# Designing a minibinder for an HPF/RaiA family protein

The target is an HPF/RaiA family ribosome-associated protein from Chitinophagaceae.

Target sequence: MTIQFNTDNNLSVREGFSKKLQDMLNSELKRFDEIITRLEVHFGDENGHKKGVDDKRCLLEARVKGKNPVVVTAFASNYEIAAKDAAEKLKKTLNAVLQKMQAH

Starting binder: SDELQFPMDSEKGLKKLVRRMEKRGMDKAAKVVKAYIKSSKEKKTKKDYKDFFTDMFFIASYKIEGKLNEKEIEKLLKKVAKKHGLNQ

The predicted pose of the binder on its target:
Amino acid sequence: MTIQFNTDNNLSVREGFSKKLQDMLNSELKRFDEIITRLEVHFGDENGHKKGVDDKRCLLEARVKGKNPVVVTAFASNYEIAAKDAAEKLKKTLNAVLQKMQAH
Amino acid sequence: SDELQFPMDSEKGLKKLVRRMEKRGMDKAAKVVKAYIKSSKEKKTKKDYKDFFTDMFFIASYKIEGKLNEKEIEKLLKKVAKKHGLNQ
């Protein structure tokens, strides 16, 4: 699948970090490789310190063949955990989508 | 379409987000999205829609997951509204 990272001004995305996230997302979503045509990753931060520890955010937009994109979000203490948690939510949603596509 | 399937880069996706917000009692957030839809400033691009959708979808998620209280949500709504040219 094609993975695209979209970042805001407060996020420093380095080549090694991007590669690590791509490898993790490809591994987590491997089962859905045939139906996901594009995955967009949107990171954000609550612009400086806010109260609470989960101030990093990740939105995953997964384009599924012939359907509107699936959109999920997660919040965590760092971007890698936020992306992994969002990927777990995406897997659950995509499983439901696949079951409906296979129904008689 | 399914509950979590949104055409994020269009007005249609924002209208679906409004329905989701109203179903969950997020009337203030829904009003911000409706105001954006009615905004006649410049012609909105697909990127404009997607950027606004992303910001508003995060706000809705913060509220659903109990990450932010009502005052914090209102602050964030004002910030997002200003960012996207809705000086309300």

Every structure and binding outcome here is a computed prediction, and none comes from an experiment.

Step 1. The binder's P7, in a loop, rests against the target's N68. Does P to D at position 7 deserve priority? Not particularly; predicted binding is about the same as for the baseline, the best design so far, which remains the starting binder. The aspartate only grazes N68, and the binder's D9 now lies near the like-charged target E61.

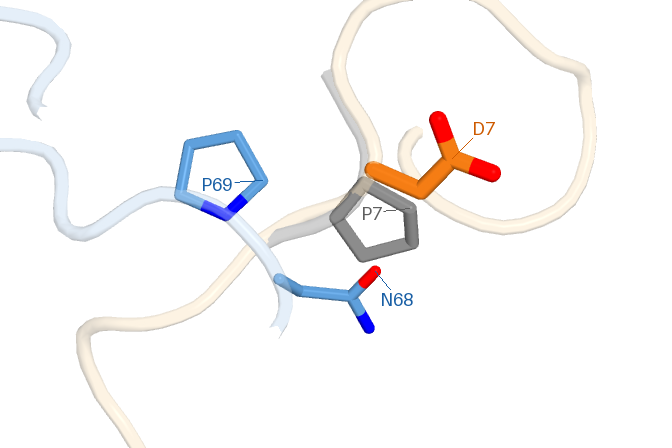
P to D at position 7, with the old side chain gray, the new one orange, and target N68 and P69 blue. In every panel, a dashed line is a polar contact in that particular model; only those that persist from model to model count as bonds in the text.

Step 2. The binder's loop residue L68 has no lasting contact with the target. Does L to V at position 68 give tighter binding than the baseline? No, it is predicted to bind about as tightly. Valine finds no partner either, and the binder's L76 leaves target E46 at no apparent cost.

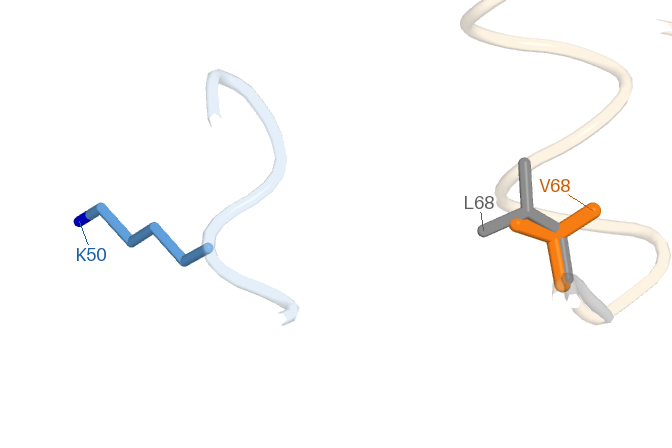
L to V at position 68, shown with target K50.

Step 3. In the binder's third helix, F57 lies against target L59, V71 and T73. Does F to W at position 57 favour or disfavour binding? It strongly disfavours predicted binding. Tryptophan still touches L59 and V71 and hydrogen bonds to T73, but the binder's F6, D55 and S61 lose their respective contacts with target V71, R57 and T73. The larger ring probably crowds a closely fitted patch.

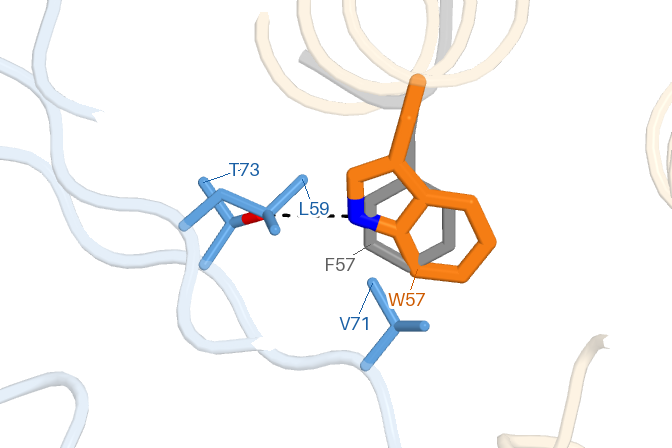
F to W at position 57, with target L59, V71 and T73.

Step 4. The binder's K50, in the third helix, forms salt bridges with target E40 and E61, touches H42 and sits near the positive R63. Is binding stronger or weaker with K to R at position 50? Weaker, in the prediction. Arginine keeps all the same partners, so the contacts do not explain the loss.

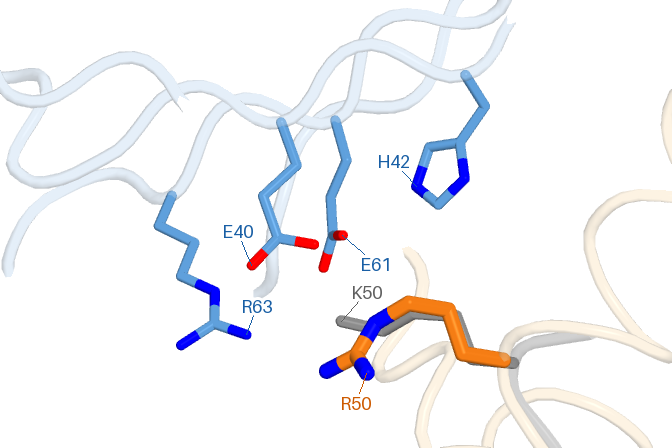
K to R at position 50, with target E40, H42, E61 and R63.

Step 5. On the same binder helix, F58 nestles among target R57, C58, L59, T73 and F75. Is it true that F to K at position 58 would impair recognition? True; predicted recognition suffers badly. The binder can no longer be placed reliably on the target. A flexible, charged chain is probably a poor substitute for a ring in this largely nonpolar site.

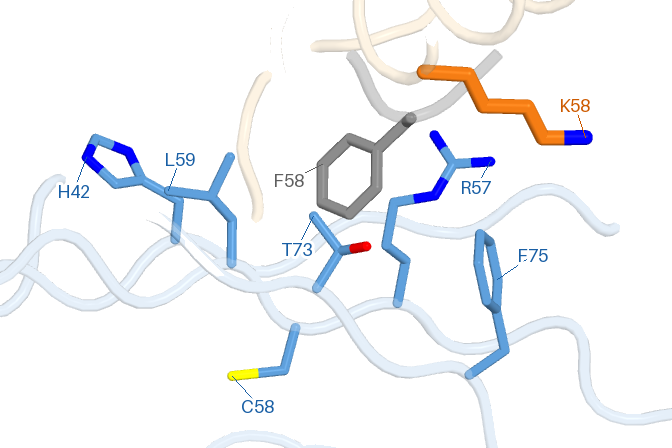
F to K at position 58, with target H42, R57, C58, L59, T73 and F75.

Step 6. L76, in the binder's fourth helix, leans on target E46. Is L to I at position 76 worth prioritizing? There is no particular reason to; modelled binding hardly moves. Isoleucine, similar in size and character, keeps that contact.

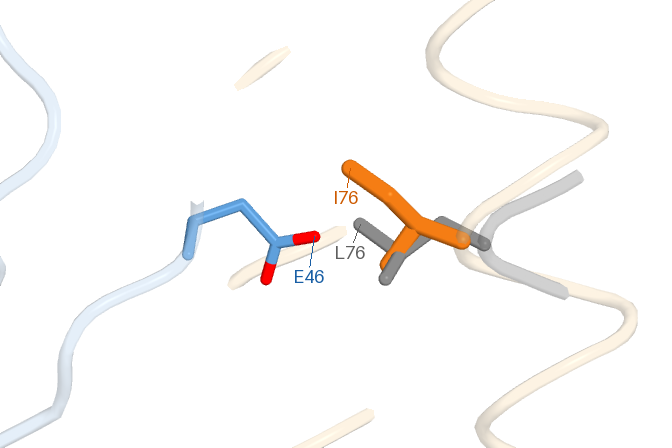
L to I at position 76, with target E46.

Step 7. The binder's K50 pairs with target E40 and E61 and touches H42. Does K to M at position 50 make the design bind more tightly than the baseline? No, it is expected to bind less tightly. Methionine keeps only the H42 contact. Leaving the acidic side chains without a polar partner may be the cost, though arginine shows that supplying one is not enough.

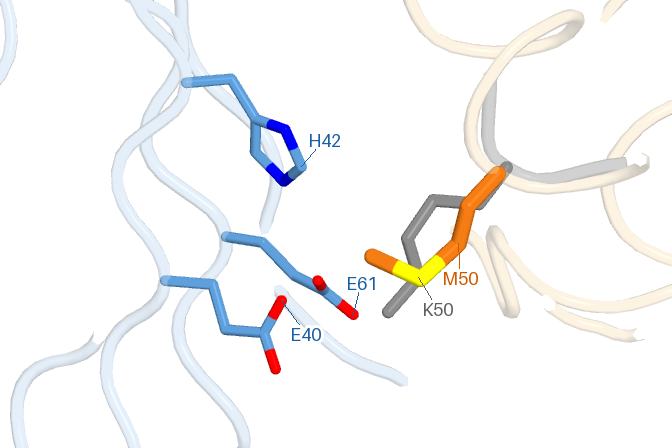
K to M at position 50, with target E40, H42 and E61.

Step 8. E65, in the binder's third helix, touches target F75 and forms a salt bridge with K89. Does E to R at position 65 help or hinder binding? It greatly hinders predicted binding, and no dependable arrangement of the complex emerges. Reversing the charge likely turns attraction to K89 into repulsion.

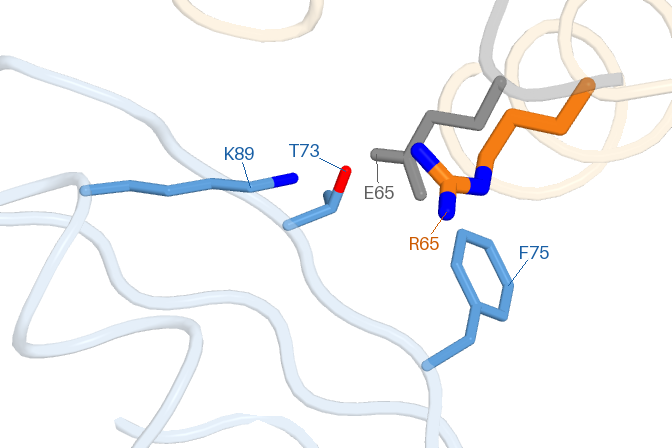
E to R at position 65, with target T73, F75 and K89.

Step 9. The binder's loop residue L4 shares a backbone hydrogen bond with target V71 and packs against T93. Which word fits binding after L to V at position 4, stronger or weaker? Weaker, as computed. The backbone bond survives, but the T93 contact goes, as does that between binder L76 and target E46. Valine seems too short to reach T93.

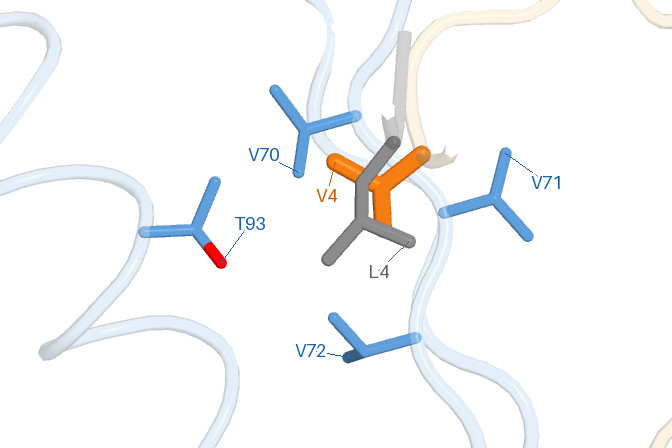
L to V at position 4, with target V70, V71, V72 and T93.

Step 10. E72, in the binder's fourth helix, has no regular partner on the target. Would E to R at position 72 impair recognition? No; predicted recognition holds steady. Arginine forms a salt bridge with target E46, and binder Y62 engages target R57. Meanwhile binder K50 and D55 lose their contacts with target H42 and R57, so gains and losses may cancel.

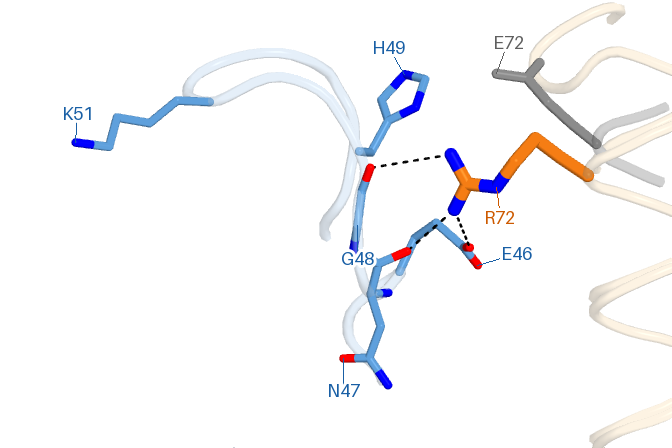
E to R at position 72, with target E46, N47, G48, H49 and K51.

Step 11. The binder's loop residue Q5 hydrogen bonds to the backbone of target N68 and lies along N68, P69 and V70. Should Q to I at position 5 be a priority? No; predicted binding falls. Isoleucine retains only the packing against N68. Its side chain cannot hydrogen bond, and its branched shape probably follows this stretch less well.

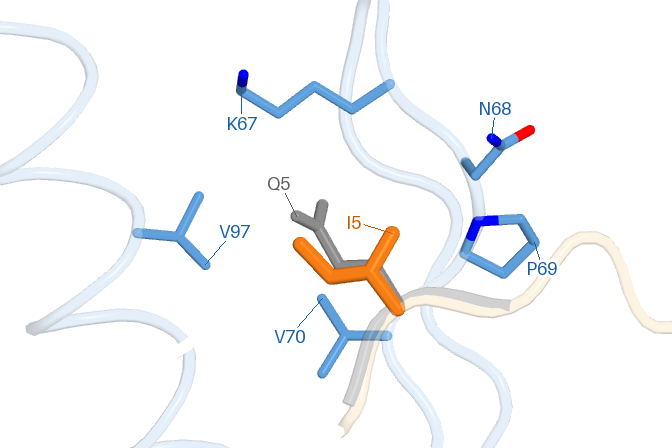
Q to I at position 5, with target K67, N68, P69, V70 and V97.

Step 12. In the same binder loop, M8 rests on target E61 and V71. Does M to K at position 8 tighten binding relative to the baseline? No, modelled binding is far weaker, and the binder's placement becomes uncertain. Although lysine might seem a match for E61, burying its charge beside V71 is probably costly.

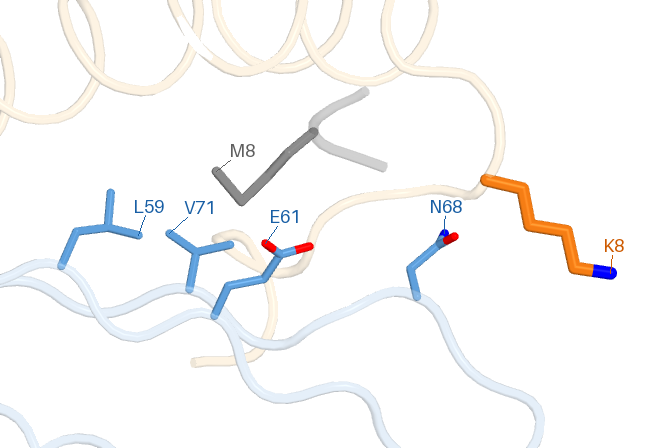
M to K at position 8, overlaid on the baseline's pose, with target L59, E61, N68 and V71.

Step 13. The binder's L68 makes no consistent target contact from its loop. Does L to E at position 68 favour or disfavour binding? It is predicted to do neither. Glutamate also stays unengaged, which may be why it is tolerated as valine is.

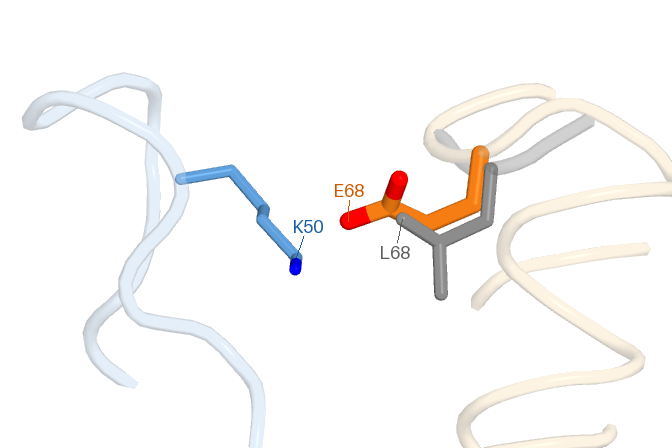
L to E at position 68, with target K50.

Step 14. K79, in the binder's fourth helix, has no stable hold on the target. Is binding stronger or weaker with K to M at position 79? Neither; it is computed to be about equal. Methionine merely brushes target N47, apparently too lightly to matter.

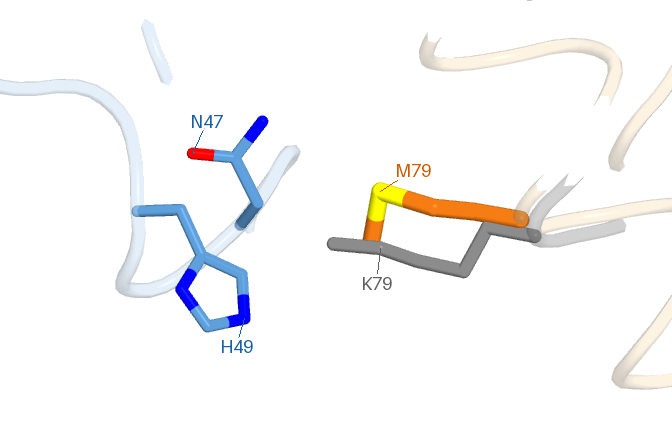
K to M at position 79, with target N47 and H49.

Step 15. The binder's loop residue D2 makes only glancing contact with target K100. Is it true that D to M at position 2 would impair recognition? True, and the predicted loss is large. Methionine has no settled contact, and binder L76 leaves target E46. Lost attraction to K100 may contribute, but such faint contacts do not explain the size of the drop.

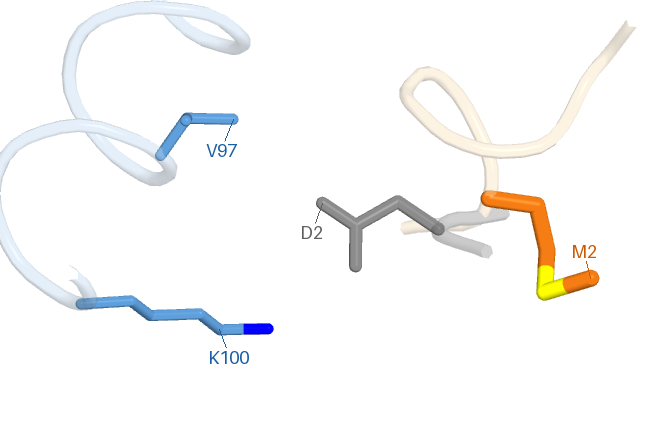
D to M at position 2, with target V97 and K100.

Step 16. The baseline is still the starting binder, whose K50 bridges to target E40 and E61, touches H42 and lies near R63. Does K to Y at position 50 merit priority? Yes; predicted binding rises, and this becomes the baseline. Tyrosine packs against and hydrogen bonds to both H42 and E61. Binder S61 gains packing on target T73, while binder D55 loses its salt bridge to target R57. A ring with a polar tip, free of repulsion from R63, seems to outweigh the lost salt bridges.

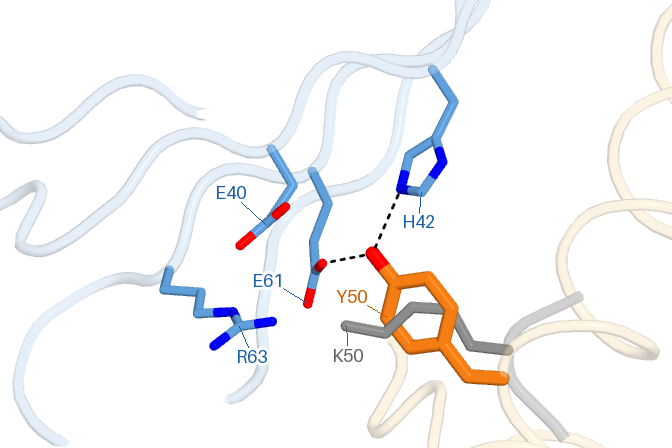
K to Y at position 50, with target E40, H42, E61 and R63.

Step 17. The binder's F58 sits against target R57, C58, L59, T73 and F75. Does F to Y at position 58 favour or disfavour binding? It favours predicted binding and joins Y50 in the baseline. The ring keeps its packing except with C58, and the residue gains hydrogen bonds to the backbone of target H42 and L59, though binder S61 stops packing on T73. The added hydroxyl probably satisfies backbone groups that phenylalanine cannot.

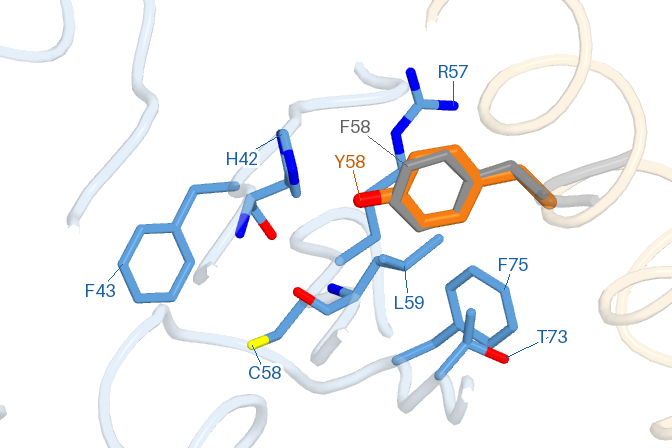
F to Y at position 58, with target H42, F43, R57, C58, L59, T73 and F75.

Step 18. The binder's L4 still bonds to the backbone of target V71 and touches T93. Does L to A at position 4 leave binding stronger or weaker? Weaker, by prediction, so leucine stays. Like valine, alanine keeps the backbone bond but misses T93, again suggesting that reach matters here.

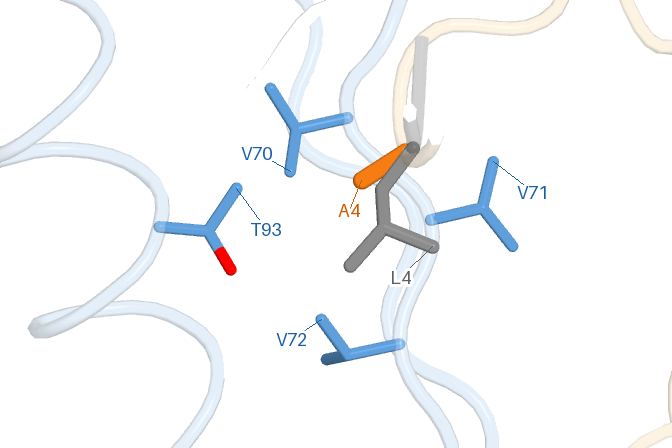
L to A at position 4, with target V70, V71, V72 and T93.

Step 19. T54, in the binder's third helix, only just reaches target L59. Would T to I at position 54 impair recognition? No; predicted recognition improves, and the change is kept. Isoleucine packs against both H42 and L59 of the target, probably filling space that the smaller, more polar threonine leaves open.

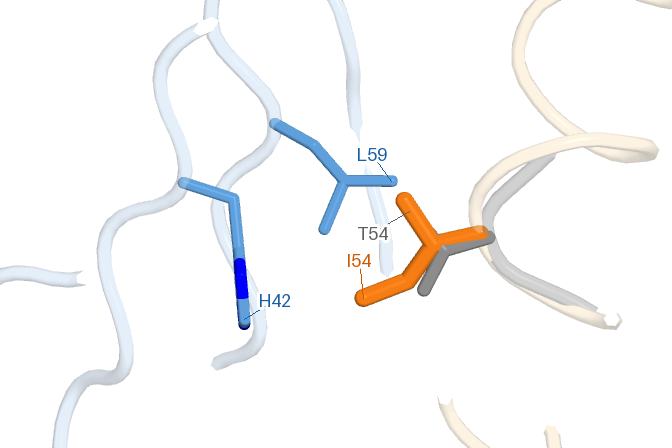
T to I at position 54, with target H42 and L59.

The best design carries K to Y at position 50, T to I at position 54 and F to Y at position 58. It is predicted to bind far better than the starting binder, with a confidently modelled interface.

Final binder: SDELQFPMDSEKGLKKLVRRMEKRGMDKAAKVVKAYIKSSKEKKTKKDYYDFFIDMFYIASYKIEGKLNEKEIEKLLKKVAKKHGLNQ

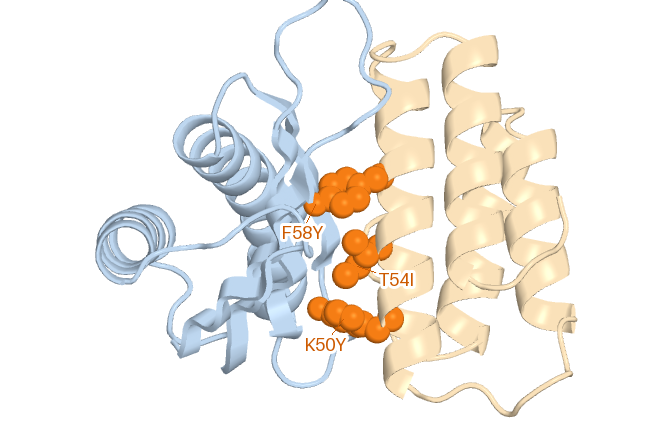
The whole final complex, with the target pale blue, the binder pale orange and the changed side chains as orange spheres.

For this target, the predictions favour a helix that lays aromatic and nonpolar side chains across the target's strands. Binder positions 50, 54 and 58 line one face of that helix. Tyrosine suits 50 and 58, where it can both pack and hydrogen bond, and isoleucine suits 54, against target H42 and L59. Phenylalanine is preferred to tryptophan at 57, and glutamate to arginine at 65, opposite target K89.

The predictions also favour preserving the binder's opening loop, where L4 and F6 form backbone hydrogen bonds with target V71 and P69. It does best with aspartate at 2, leucine's reach at 4, glutamine's polar amide at 5 and uncharged methionine at 8.

They argue against positive charge at binder positions 8, 58 and 65, extra bulk at 57, shorter side chains at 4, nonpolar replacements at 2 and 5, and arginine or methionine at 50. The changes tried at 7, 68, 72, 76 and 79 make little difference to predicted binding.